The binder, an antibody Fv, covered a short strand near the N-terminus of a TIGR04076 family protein from Collinsella, along with the loop that follows it. This surface mixes exposed backbone with small hydrophobic patches and charges of both signs. All structures and shifts in binding described here were computed, and none was checked by measurement.

Target sequence: MRVSCVDQLGACRCHHGHKPGDVFDFDRDRGKMCAMACHVGFPYIDILRYGGTVPGNEPGTAKFCCPEVDTLNVWLAEIVDE

Starting design: VH: QVQLQQSGAELARPGASVKLSCKASGYTSNIFEMQWLKQRPGQGLEWIGAINFLILLLKFTQKFKDKATLTADKSSTTAYMQLSSLASEDSAVYYCARYDLRDYLIDYWGQGTTLTVSS VL: QAVVTQESALTTSPGETVTLTCRSSTGAIKEGHIYNWVQEKPDHLFTGLIGGANDRVPGVPARFSGSLIGDKAALIITGAQTEDEAIYFCALRYEDHWVFGGGTKLTVL

Folding the sequences together gives this model.
Amino acid sequence: MRVSCVDQLGACRCHHGHKPGDVFDFDRDRGKMCAMACHVGFPYIDILRYGGTVPGNEPGTAKFCCPEVDTLNVWLAEIVDE
Amino acid sequence: QVQLQQSGAELARPGASVKLSCKASGYTSNIFEMQWLKQRPGQGLEWIGAINFLILLLKFTQKFKDKATLTADKSSTTAYMQLSSLASEDSAVYYCARYDLRDYLIDYWGQGTTLTVSS
Amino acid sequence: QAVVTQESALTTSPGETVTLTCRSSTGAIKEGHIYNWVQEKPDHLFTGLIGGANDRVPGVPARFSGSLIGDKAALIITGAQTEDEAIYFCALRYEDHWVFGGGTKLTVL
């Protein structure tokens, strides 16, 4: 499961240091991601793991954002073949 | 060195549409957002909208939501803005500008495209 | 809608230090806020100057620097030169868009 930062919204720079273009393996790299992003991401990633679809997303994908007000990183989760 | 090259001047009649282009050249990543701005004579810069080159996410000022259509071609690193239902208030110079999403910099600007709408 | 306010015009002399300011209608501009400074020279020549954590765009002379002064962002030109005569725009990042100030016309005499 690949998770990529694809946008950053809000008035402030990300103090955690995440930036658009950052890519993580959600199963191996959770220690490298902001805990808030991981928390919000888990439900979406579980939907994809069990073969579900997220409304408004291409099959096998889901977009979500972190719950911060001043800096919202937009993440894209994708099923990847191994 | 990144350079932004905009399409040439346009002359149009009221009610017509035009499509402006902005090509980014030089060795650059796609980790940027292309901005579109409007400047009328004696006026400041008015932000129209933007397109993110990572996955083509769009953003618009409410004023331009029905006036402008933003698209892009990632393979040629070219952004496009189509302006519809042209009126005299659409006569302006239109700029593209690159926002580097990693460094938080509006670093490079196109040379501008002059649009004249006359009856 | 947020409004970004700048001085309409400033006059300086070669070799002097001049400070341009940028104010947000939504509150104080603080460390961590995203803002940029942009220069417009005659014939619609726009160049980026300052962004990030008050970082200069590559190629921008060292006499240009950014700072926070009180509740405002500031562009400081230390030792102004005649070629610095231009219009300077402040741009603030909001949720998903930019708001530009009206621009400050700097005259160097």

Binder residues carry H: or L: for the heavy or light chain, and target residues have no prefix. Numbering is sequential along each chain. Each candidate was made from the best design so far, the parent, and compared with it.

The first candidate combined H:Arg102Leu, L:Arg93Trp and L:Asp96Tyr. In CDR-H3, H:Arg102 had hydrogen-bonded to Lys19 and Pro20 and formed a salt bridge with Asp22. In CDR-L3, L:Arg93 had grazed Gln8, Gly10 and Ala11, and L:Asp96 had grazed Leu9. Computed binding stayed about level, and the parent was kept. Both aromatics packed against Leu9 and bonded to the loop backbone, while the leucine retained only a backbone bond to Lys19. Gains and losses may have cancelled.

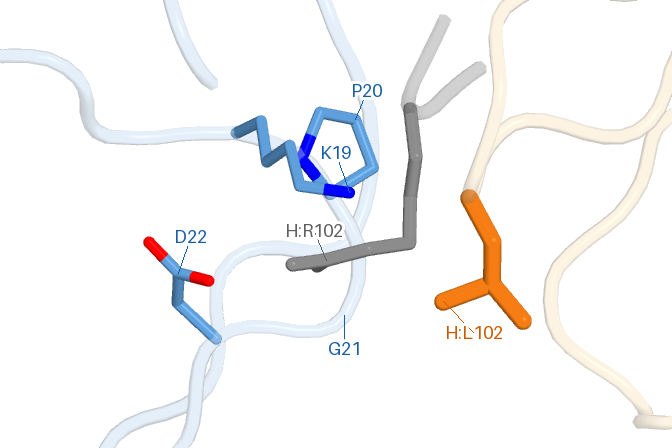
H:Arg102Leu beside Lys19, Pro20, Gly21 and Asp22, with the old side chain gray, the new one orange and target residues blue. In every panel, a dashed line is a polar contact in that particular model; the text counts only contacts that most of the models share.

L:Glu95Thr changed a CDR-L3 residue whose backbone bonded to that of Gly10. The modelled interaction was essentially unchanged, so the parent stayed. Threonine made the same bond, which needs no particular side chain.

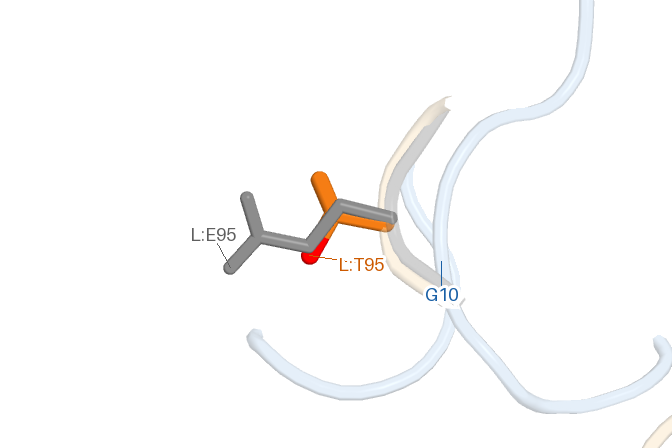
L:Glu95Thr beside Gly10.

L:Asp96Met was tried at the light contact with Leu9. This candidate matched the parent in silico and was set aside. Methionine also only brushed Leu9.

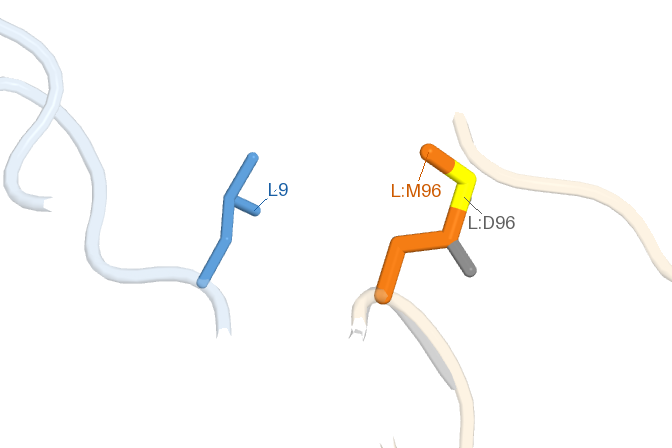
L:Asp96Met beside Leu9.

H:Leu101Trp enlarged a CDR-H3 residue resting on Pro20. It was expected to leave affinity much the same and was not kept. Tryptophan still lay against the proline, but its extra bulk reached no new partner.

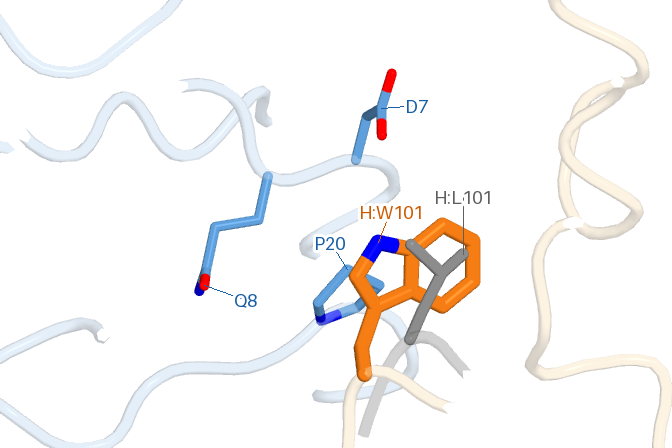
H:Leu101Trp with Asp7, Gln8 and Pro20.

The next candidate paired L:Arg93Lys with L:Asp96Met, at positions that only skimmed the stretch from Gln8 to Ala11. Computed binding went up, and this became the parent. The lysine hydrogen-bonded to the backbone of Gln8, Leu9 and Gly10, while the methionine packed on Leu9 and joined it backbone to backbone. Since methionine alone had made no difference, the lysine probably mattered, by itself or with its partner. Its compact ammonium group may fit among backbone carbonyls better than arginine's flat guanidinium.

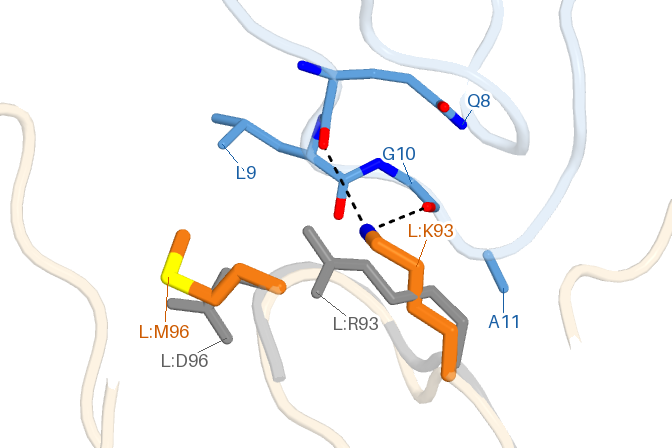
L:Arg93Lys and L:Asp96Met with Gln8, Leu9, Gly10 and Ala11.

H:Ile55Asp put a charge on a CDR-H2 residue that packed against Val6. The candidate underperformed in silico and was dropped. Aspartate still touched Val6 and gained a salt bridge with Lys63, but CDR-L3 lost its bonds to Gln8 and Leu9. The new ion pair probably did not repay the cost of stripping water from a carboxylate beside valine.

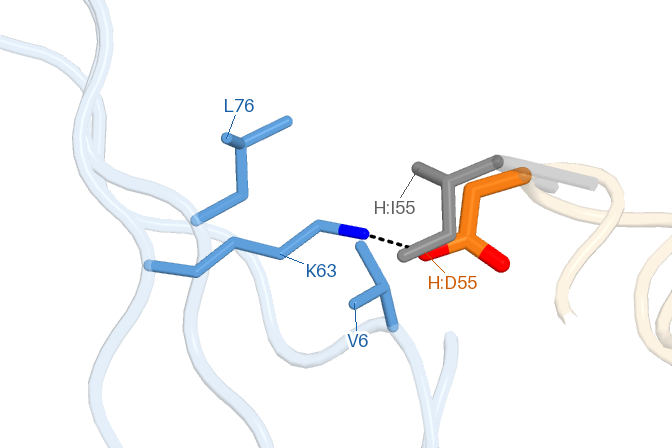
H:Ile55Asp with Val6, Lys63 and Leu76.

H:Lys59Leu came with L:Ala53Trp. The CDR-H2 lysine had formed a salt bridge with Asp7, and the CDR-L2 alanine had just reached Arg13. The modelled interaction got weaker, and neither change was kept. Leucine packed on Leu9 and tryptophan on Arg13, but the Asp7 bridge disappeared, as did one between L:Glu31 and Arg13. The added packing apparently could not replace these pairings, though either change could have been responsible.

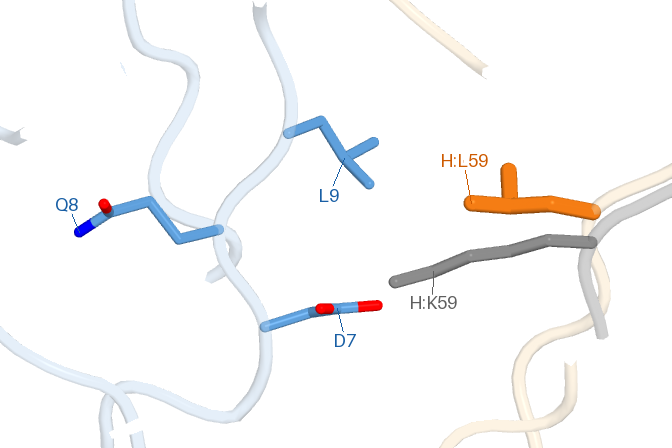
H:Lys59Leu with Asp7, Gln8 and Leu9.

H:Arg102Ser shortened the side chain that lay along Lys19, bonded to Pro20 and paired with Asp22. The result was expected to be a stronger binder and became the parent. Serine made only glancing contact with Lys19 and Pro20, so the contacts did not explain the gain. Immobilizing a long arginine may have cost more than its bonds returned, although leucine here had brought no net gain alongside other changes.

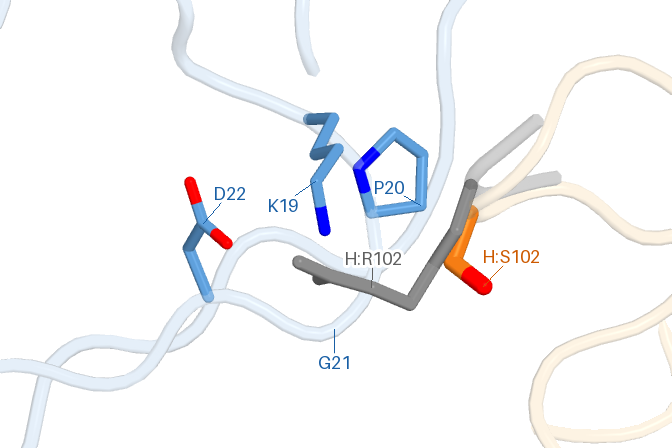
H:Arg102Ser with Lys19, Pro20, Gly21 and Asp22.

L:Ala53Lys lengthened the residue at the fringe of Arg13. Computed binding hardly moved, and the alanine stayed. Lysine packed against Arg13, with any benefit perhaps offset by their shared positive charge.

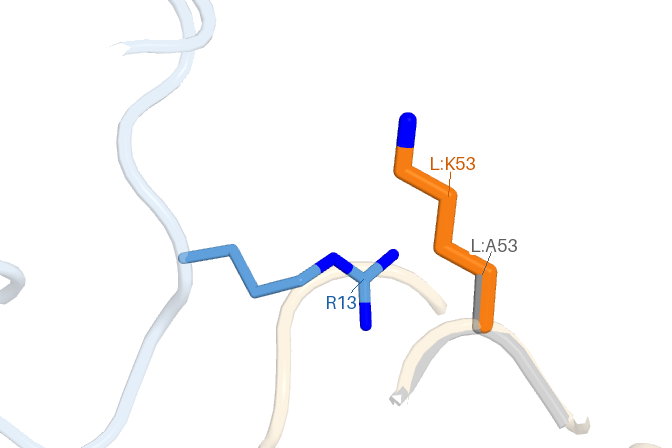
L:Ala53Lys beside Arg13.

L:Ile34Gln was combined with L:Lys93Gly. The CDR-L1 isoleucine had covered Ala11, Cys12 and Arg13, and the lysine had bonded to the backbone of Gln8 and Gly10. The pair was expected to reduce affinity sharply and was discarded. Glutamine preserved a backbone bond to Ala11 but none of the packing, and glycine merely grazed Ala11. Losing hydrophobic cover and polar anchoring on the same loop was the likely cause, in unknown shares.

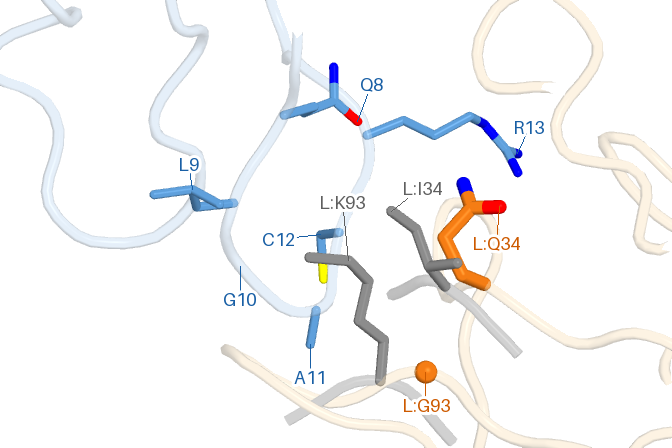
L:Ile34Gln and L:Lys93Gly with the target stretch from Gln8 to Arg13.

Another candidate carried H:Asn52Ile and L:Gly52Arg. The CDR-H2 asparagine had hydrogen-bonded to Asp7 and the Val6 backbone, while the CDR-L2 glycine had bonded through its own backbone to Arg13. Computed binding went down steeply, and the parent stood. Isoleucine pressed on Asp7 with no way to hydrogen-bond, and the new arginine crowded Arg13, which lost its salt bridge to L:Glu31. Both an unsatisfied carboxylate and charge repulsion were plausible causes.

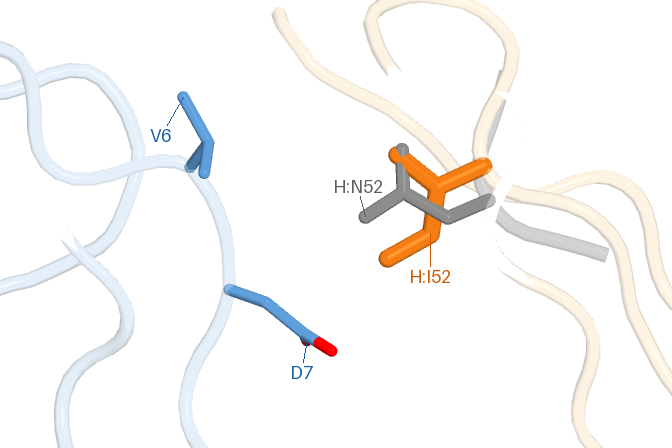
H:Asn52Ile with Val6 and Asp7.

L:Gly52Lys and L:Lys93Arg altered the glycine bonded to Arg13 and the lysine bonded to Gln8 and Gly10. This candidate was expected to be a much weaker binder and was dropped. L:Lys52 placed a like charge against Arg13, L:Arg93 only brushed the loop, and L:Met96 lost its hold on Leu9. Repulsion at L:52 would fit both basic residues tried there, though neither was tested alone.

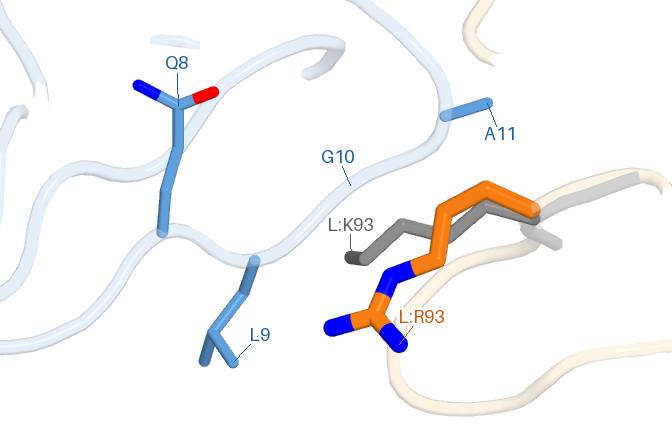
L:Lys93Arg with Gln8, Leu9, Gly10 and Ala11.

H:Lys59Arg swapped the partner of Asp7 for another basic residue. It underperformed in silico, so lysine remained. The salt bridge survived, leaving the decline without a clear explanation. One possible contributor lay elsewhere, as L:Glu95 now sat near the similarly charged Asp70.

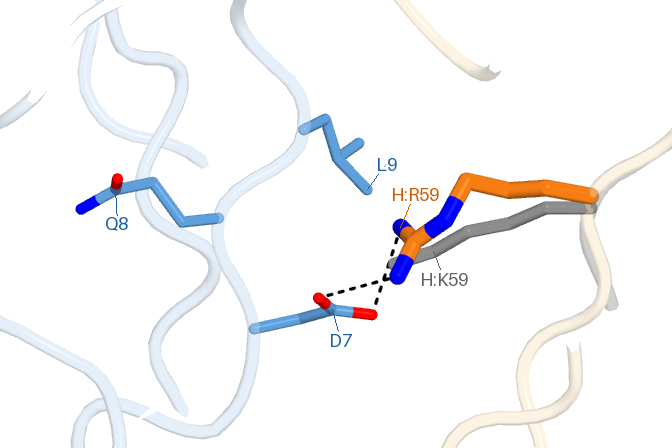
H:Lys59Arg with Asp7, Gln8 and Leu9.

L:Glu95Thr was tried on the current parent, where the glutamate lightly touched Leu9, Gly10, Ala11, Val69 and Leu72. The modelled interaction got stronger, and the change was carried forward. Threonine made similarly faint contacts. Removing an acid from these mostly nonpolar surroundings may have helped. The same change had been neutral in the starting design, so its benefit seemed to depend on the changes adopted since.

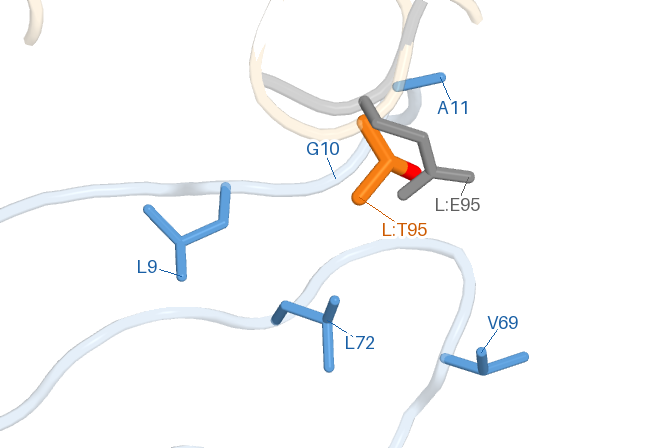
L:Glu95Thr with Leu9, Gly10, Ala11, Val69 and Leu72.

H:Ile31Leu, H:Glu33Asp and L:Gly32Arg came together. In CDR-H1, the isoleucine had packed on Pro20 and Gly21, and the glutamate had sat near the negative Asp7. The CDR-L1 glycine had made only a backbone bond with Arg13. The set was expected to enhance affinity and became the parent. Leucine bridged Val6 and Pro20, while aspartate remained close to Asp7. Arginine kept the backbone bond, packed on Cys12 and His15, hydrogen-bonded to Thr71 and formed a salt bridge with Glu68. Its reach into a second loop was a plausible source of the gain, but was not isolated.

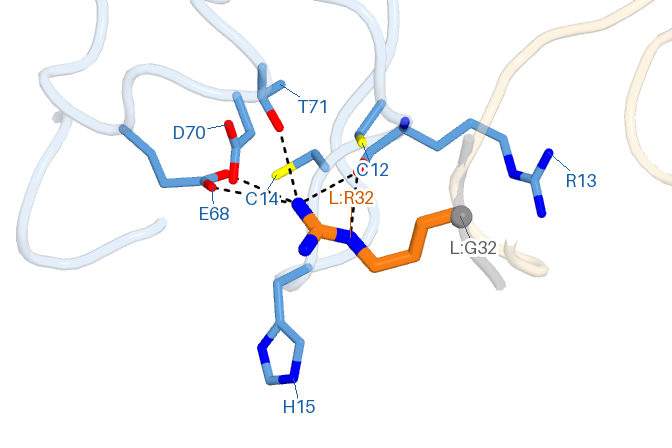
L:Gly32Arg with Cys12, Arg13, His15, Glu68 and Thr71.

H:Tyr104Met replaced a CDR-H3 ring that hydrogen-bonded to Gln8 and packed on Gln8, Arg13 and Lys19. Computed binding held about steady, and tyrosine was retained. Methionine kept only the packing on Arg13, suggesting that the other contacts added little.

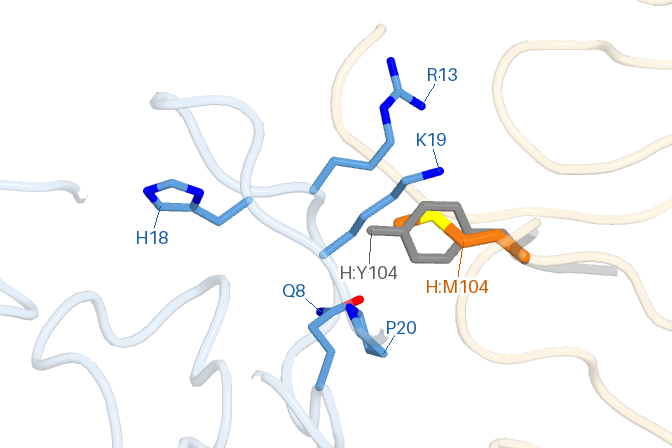
H:Tyr104Met with Gln8, Arg13, His18, Lys19 and Pro20.

H:Leu101Phe was paired with L:Arg32Gly. The leucine had rested on Pro20, and the arginine had contacted Cys12, Arg13, His15, Glu68 and Thr71. The modelled interaction got weaker, and the parent was kept. Phenylalanine still packed on Pro20, but glycine retained only the backbone bond to Arg13. Because tryptophan had earlier been tolerated at H:101, losing the arginine was the likelier cause, although H:Leu31 also slipped off Val6 and Pro20.

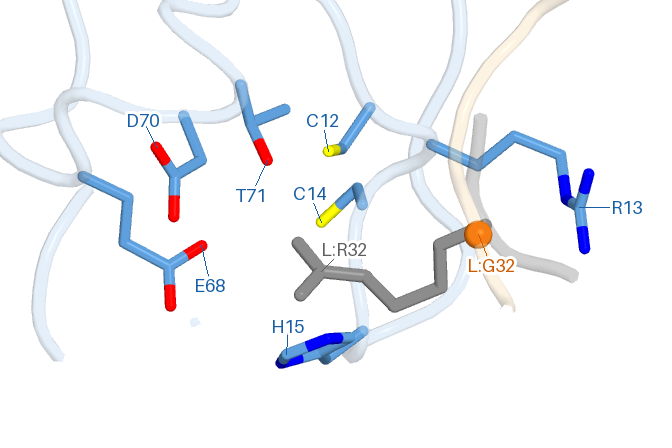
L:Arg32Gly with Cys12, Arg13, His15, Glu68 and Thr71.

The best design overall carried H:Ile31Leu, H:Glu33Asp, H:Arg102Ser, L:Gly32Arg, L:Arg93Lys, L:Glu95Thr and L:Asp96Met. It far outperformed the starting design in silico, and its interface was predicted with confidence.

Final design: VH: QVQLQQSGAELARPGASVKLSCKASGYTSNLFDMQWLKQRPGQGLEWIGAINFLILLLKFTQKFKDKATLTADKSSTTAYMQLSSLASEDSAVYYCARYDLSDYLIDYWGQGTTLTVSS VL: QAVVTQESALTTSPGETVTLTCRSSTGAIKERHIYNWVQEKPDHLFTGLIGGANDRVPGVPARFSGSLIGDKAALIITGAQTEDEAIYFCALKYTMHWVFGGGTKLTVL

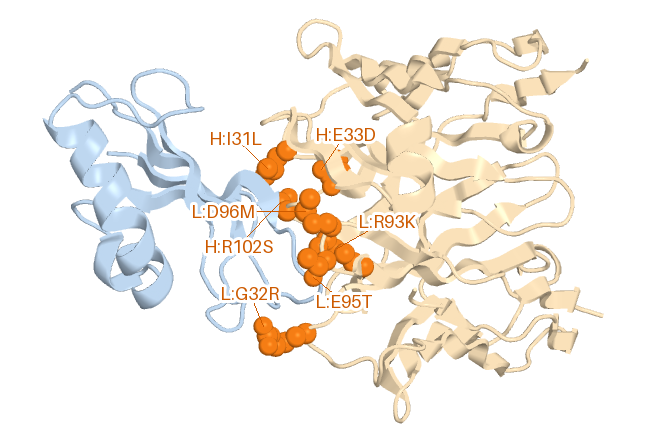
The whole final complex, with the target pale blue, the binder pale orange and the side chains that differ from the start as orange spheres.

Against this target, the predictions favored a light chain that grips the loop from Gln8 to Arg13. That meant lysine at L:93 for the exposed backbone, methionine at L:96 against Leu9, hydrophobic isoleucine at L:34, uncharged threonine at L:95 and arginine at L:32 reaching Glu68 and Thr71. On the heavy chain, they favored aliphatic residues at H:31 and H:55 over Val6, asparagine at H:52 and lysine at H:59 for Asp7, and a small serine at H:102. H:101, H:104 and L:53 appeared more tolerant. Several of these preferences rested on combined changes. The predictions argued against an acid beside Val6, arginine at H:59 or L:93, and a long basic side chain at L:52, where glycine left room for Arg13.